Interviewer: The target is a type II toxin-antitoxin system Phd/YefM family antitoxin from Pseudomonadota.

Target sequence: MRTISFSAARANLKAVMDRVVEDRAPVAIIRQTAEGVVMVSASEWEAIEETLHLLRAPGNAARLTESIAELDSGSASDGQQQ

Starting binder: SKKAEKKAEKVALAALDLMDEAAKKAKSSSSSPPINVIIVVGDGNGKVPLKVRASRGGRSVVVKVSNNDDDDDEEVDKAVDAMKSVLLN

Co-folded model of the target and the binder:
Amino acid sequence: MRTISFSAARANLKAVMDRVVEDRAPVAIIRQTAEGVVMVSASEWEAIEETLHLLRAPGNAARLTESIAELDSGSASDGQQQ
Amino acid sequence: SKKAEKKAEKVALAALDLMDEAAKKAKSSSSSPPINVIIVVGDGNGKVPLKVRASRGGRSVVVKVSNNDDDDDEEVDKAVDAMKSVLLN
């Protein structure tokens, strides 16, 4: 994901918004010492929301959690670590 | 269309400034909840020109900029106040 400083985004906000839409690629707007803002096109956001919706569905979330647990169990060493 | 774009720019700018202010306050505090701001920019297909999801801790708000040319200042003010309520309070 591309990043841009907070000051650059503020100074060039229209250009940043236009580029995010044109490139269909999200941009992180970051401060030097703080959390940032994510800017994304509507079409990219719809794709992200669809993925998140699948993860929030109870059956899908349970399957993902179960698959992770199986990988952890199968990869556990014979050293019998906790 | 240009008025809707200007509204979207105003709301996006306010979201950046509010995030900046909230991050400064969070840094000066011993502990604060995570802050998330997502700016969704419309692609001009007659859909909403801008949406912003602002969240802090367990509170969140989604603000939308309409595509109509009416009540521009009031709509922007309401969106800013909603984001301010979540991010600064």

Designer: All structures and outcomes here come from a prediction model, and real binding may differ.

Interviewer: What does the binder mutation D43E do?

Designer: Predicted binding is essentially unchanged. The longer glutamate rests against target V21 and S43, which aspartate only grazes, and hydrogen-bonds to S43. These loop contacts bring no clear benefit, so the starting design remains the current lead.

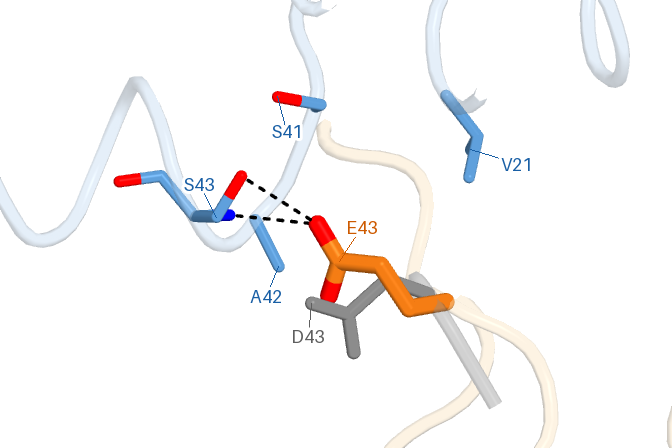
D43E near target V21 and S43, with the old side chain gray, the new one orange and target residues blue. Throughout, dashed lines are the polar contacts of just the one model drawn; only those that persist from model to model count as bonds in the text.

Interviewer: What about A12L, D17Y and A23E together?

Designer: They bring a large predicted loss, with no reliable pose. In the binder's first helix, D17 forms a salt bridge with target R10, A12 sits by target L13 and M17, and A23 by target R31. Losing the bridge or crowding either alanine site could be responsible.

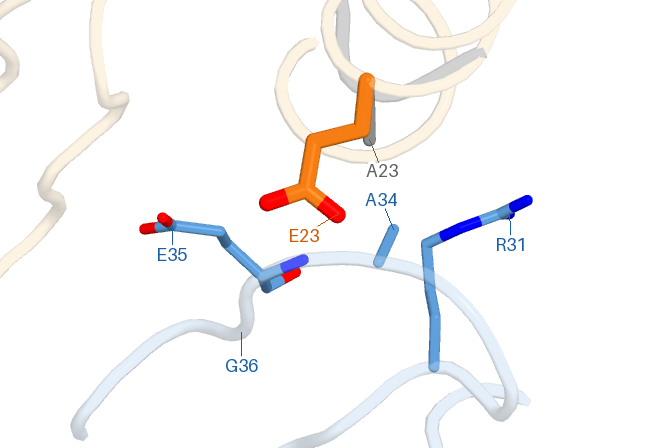
A23E, overlaid on the earlier pose, near target R31 and E35.

Interviewer: And E5S, V37T and I39A?

Designer: The binder is much less likely to bind, by the model, which cannot place it confidently. Binder V37 and I39 lie in a strand that pairs with the target's backbone, their side chains covering target V37 and M39. Making one polar and shrinking the other plausibly weakens that seam, though E5S, near target K14, may contribute.

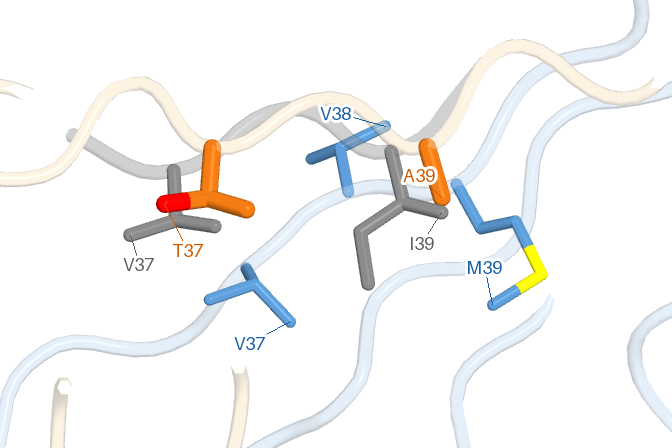
I39A and V37T beside target V37, V38 and M39.

Interviewer: How does K24M fare?

Designer: It is computed to be neutral. Methionine removes a positive charge near target R31 but hardly touches it, and binder D20 gains a salt bridge to target R10. The repulsion apparently costs little, and K24 stays.

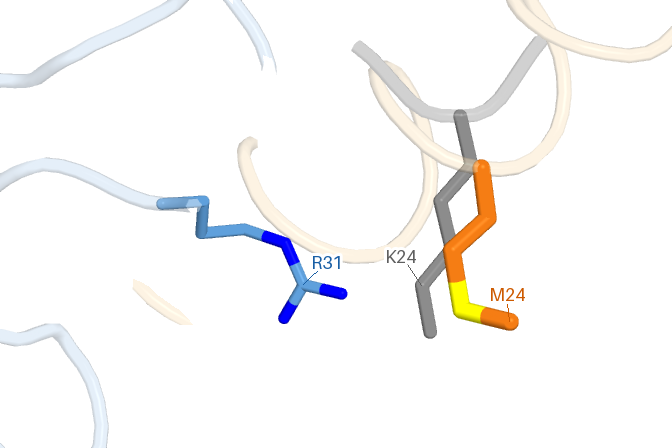
K24M beside target R31.

Interviewer: What happens with I39Y?

Designer: That is a predicted loss. Tyrosine keeps isoleucine's backbone hydrogen bonds and its packing on target V37 and M39. However, binder L16, M19 and I38 lose contact with target V37, E35 and W45, respectively, suggesting that the bulky ring displaces its neighbors.

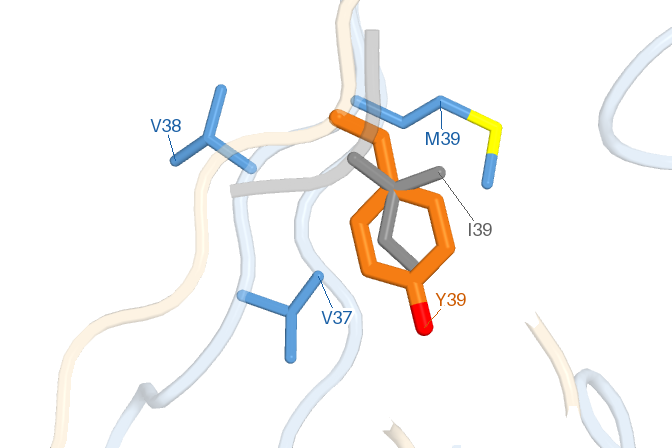
I39Y by target V37 and M39, with the old binder overlaid on the new pose.

Interviewer: And A12K alone?

Designer: It is computed to be strongly unfavorable, leaving no dependable pose. Alanine just reaches target L13 and M17, and a long, charged side chain probably fits poorly against those hydrophobic residues.

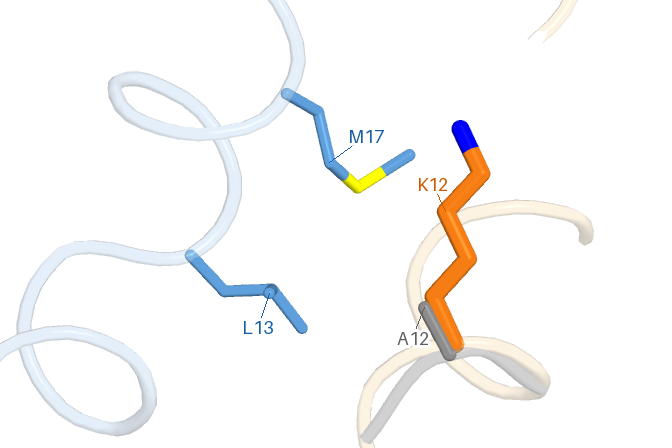
A12K, overlaid on the earlier pose, near target L13 and M17.

Interviewer: What comes of R53I?

Designer: A predicted gain, making this the current lead. Arginine, on the binder's second strand, has no stable target contact, whereas isoleucine lies against target W45, likely extending the hydrophobic cover on that ring. Binder D20 also gains a salt bridge to target R10, and binder D43 a hydrogen bond to target S43.

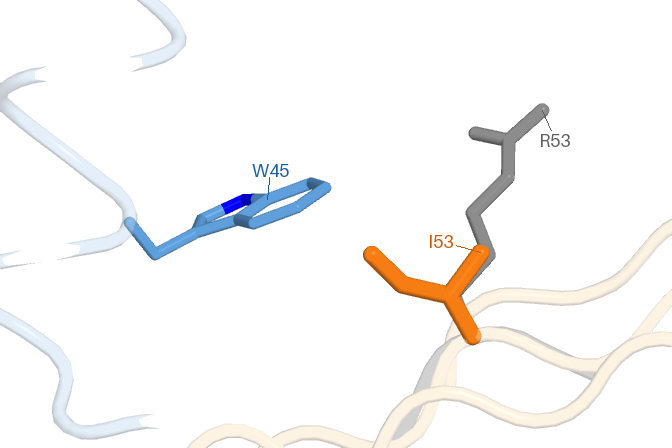
R53I beside target W45.

Interviewer: With I53 in place, what do E9R, L16I and V37L do?

Designer: The model sees no real difference, so they are dropped. Binder R9 adds target M17 to the existing K14 contact. I16 keeps target F6 and I29 but loses target V37, while binder L37 preserves the strand's contacts. Similar hydrophobic side chains seem tolerated, although opposing effects could be cancelling.

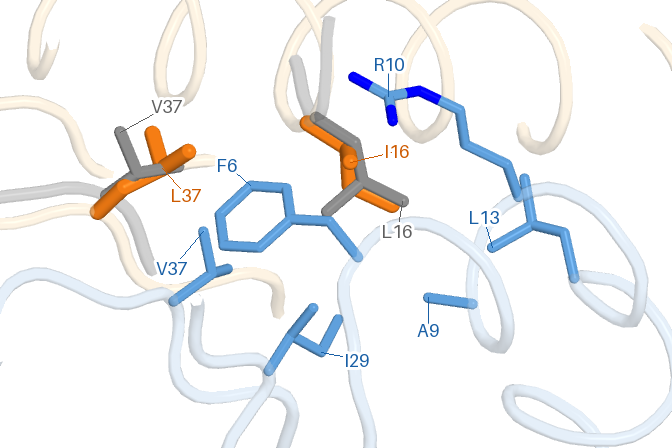
L16I and V37L among target F6, I29 and V37.

Interviewer: How about A12G, G42S and L50Y?

Designer: The combination is computed to be unfavorable. Glycine at 12 loses alanine's slight touch on target M17, while tyrosine at 50 presses more fully on that residue than leucine does. Serine at 42 changes little, and binder D20 loses its bridge to target R10. Glycine may loosen the helix, but this round cannot separate the causes.

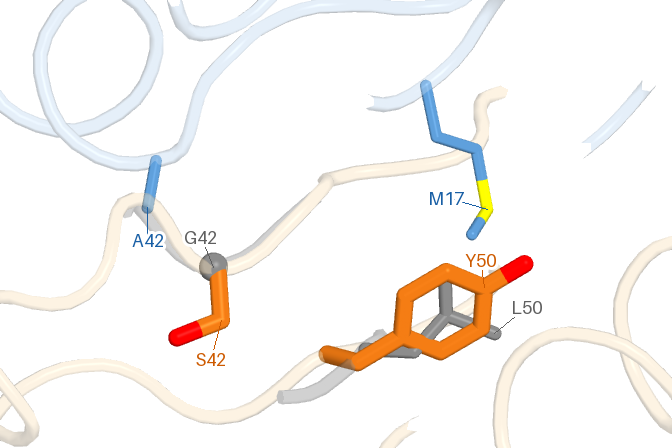
G42S and L50Y near target M17 and A42.

Interviewer: What about S30G, D43G and G46S?

Designer: Predicted binding holds level, and the current lead stays. Binder loop positions 30 and 46 make no lasting target contact before or after. Glycine at 43 gives up the hydrogen bond to target S43, which suggests that bond is dispensable.

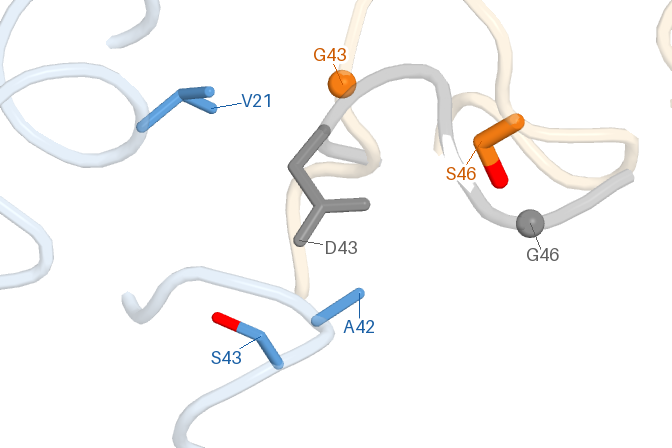
D43G and G46S near target V21, A42 and S43.

Interviewer: Does K78R change anything?

Designer: Not appreciably, by the model. Neither side chain engages the target from this position in the binder's second helix, and the charge is conserved.

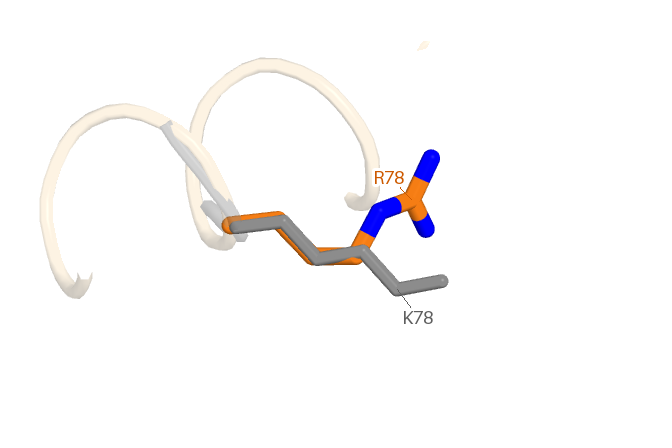
K78R, with no target residue close enough to draw.

Interviewer: And V37Y?

Designer: It makes the design less likely to bind, by the model. Tyrosine retains the packing on target V37 and the backbone bond to target V38. Binder L16 gains target L13, but binder M19 loses target E35 and G36, and D20 loses its bridge to target R10. The ring may be nudging the helix out of position.

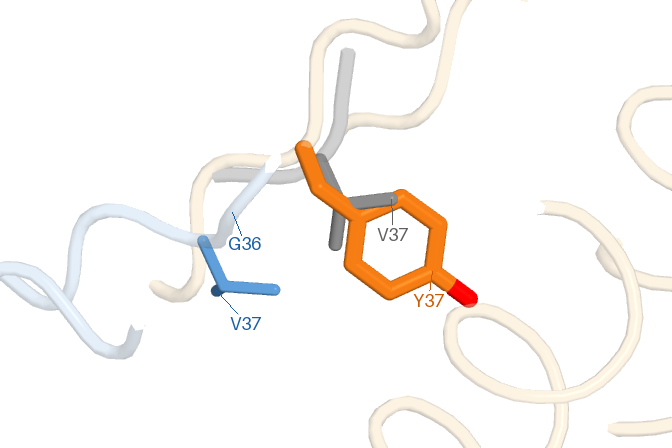
V37Y beside target G36 and V37.

Interviewer: What does L16A do?

Designer: The predicted loss is severe, and no convincing pose remains. Leucine reaches from the binder's helix into a hydrophobic patch of target F6, I29 and V37. Alanine is probably too short to fill it, whereas the variant carrying the similarly sized isoleucine holds up.

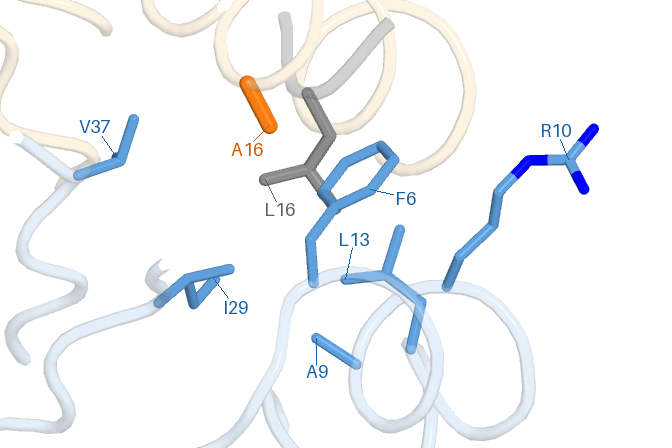
L16A facing target F6, I29 and V37.

Interviewer: What about M19H?

Designer: It is a computed tie, so methionine stays. Histidine keeps the contacts with target E35, G36 and V37 but loses F6, and binder A23 comes away from target R31. A polar ring seems acceptable here without adding anything.

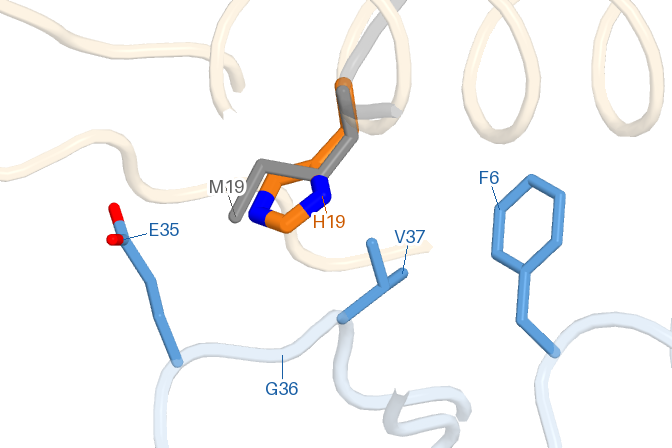
M19H near target F6, E35, G36 and V37.

Interviewer: And I39K?

Designer: Binding becomes far less likely in the model, which finds no trustworthy pose. Isoleucine covers target V37 and M39, so lysine would presumably bury a charge between the paired strands' hydrophobic side chains.

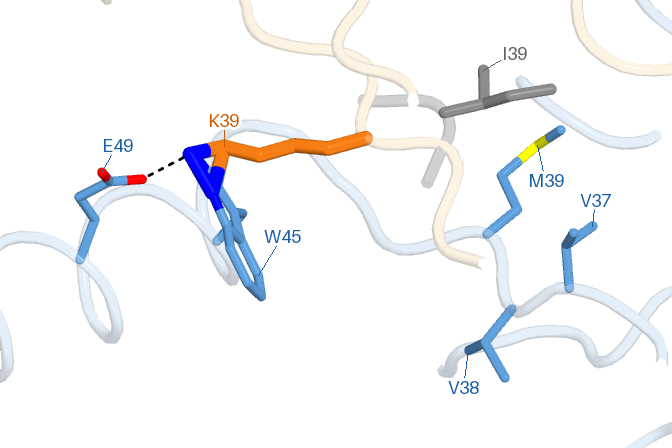
I39K near target V37, V38 and M39.

Interviewer: How does M19F fare?

Designer: It is computed to be favorable and joins the current lead. Phenylalanine keeps methionine's contacts with target F6, E35, G36 and V37, and adds R31. Since histidine brings no gain, the benefit probably comes from a larger, nonpolar ring that spans this surface.

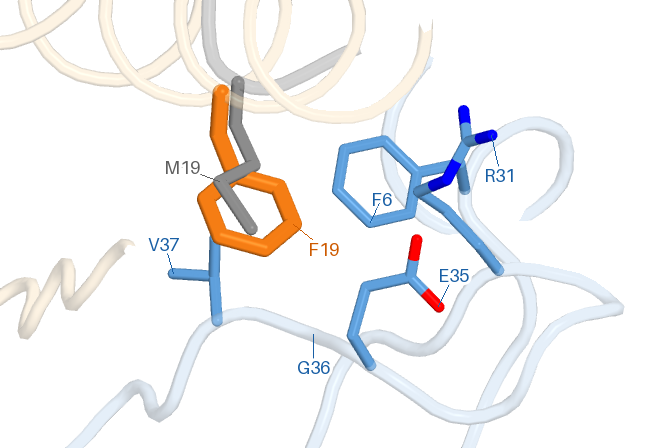
M19F among target F6, R31, E35, G36 and V37.

Interviewer: What about K51R?

Designer: The prediction hardly moves, and lysine is retained. Either residue forms a salt bridge from the binder's second strand to target E49. Binder K47 loses its bridge to target E46, at no evident cost.

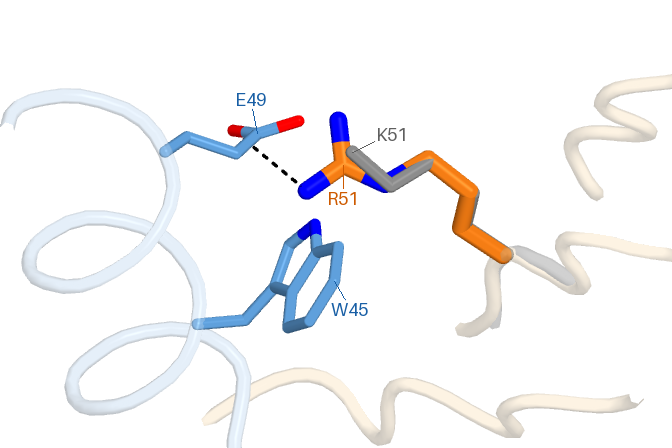
K51R near target W45 and E49.

Interviewer: And P33D, V48P and N68V?

Designer: Together they give a predicted gain and are kept. All sit in binder loops, with no persistent target contact before or after, so contacts do not explain the result. They might alter the binder's own fold, but none can be credited individually.

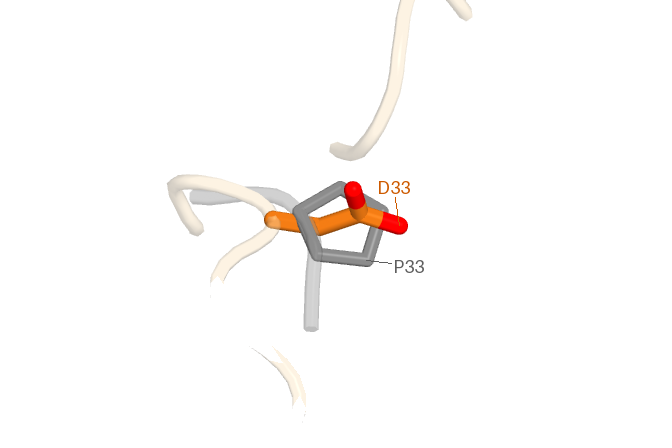
P33D, with no target residue close enough to draw.

Interviewer: Which design comes out best overall?

Designer: The one carrying R53I, M19F, P33D, V48P and N68V. It shows a large predicted gain over the start, with a confidently modelled interface.

Final binder: SKKAEKKAEKVALAALDLFDEAAKKAKSSSSSDPINVIIVVGDGNGKPPLKVIASRGGRSVVVKVSNVDDDDDEEVDKAVDAMKSVLLN

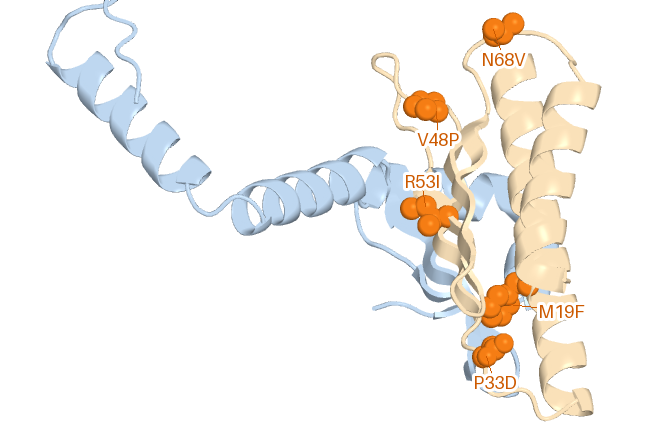
The final complex, with the target pale blue, the binder pale orange and side chains that differ from the start as orange spheres.

Interviewer: So what does this target want from a binder?

Designer: The predictions favor a strand and a helix sharing a hydrophobic surface. Binder residues 37 to 41 pair with the backbone of target V38, V40 and A42, with medium-sized aliphatic side chains at 37 and 39 covering target V37 and M39. Binder I38, V40 and I53 gather around target W45.

On the helix, the model favors a leucine-sized residue at 16 against target F6, I29 and V37, phenylalanine at 19, and keeping alanine at 12. Binder D17 and D20 complement target R10 and R31, and binder K47 and K51 meet target E46 and E49, though no round isolates the value of these bridges.

The predictions argue against lysine at 12 or 39, tyrosine at 37 or 39, and shrinking 16 to alanine. They show little to gain from the polar contact at binder position 43, and the clearest single-mutation gains come from adding hydrophobic contact at 19 and 53.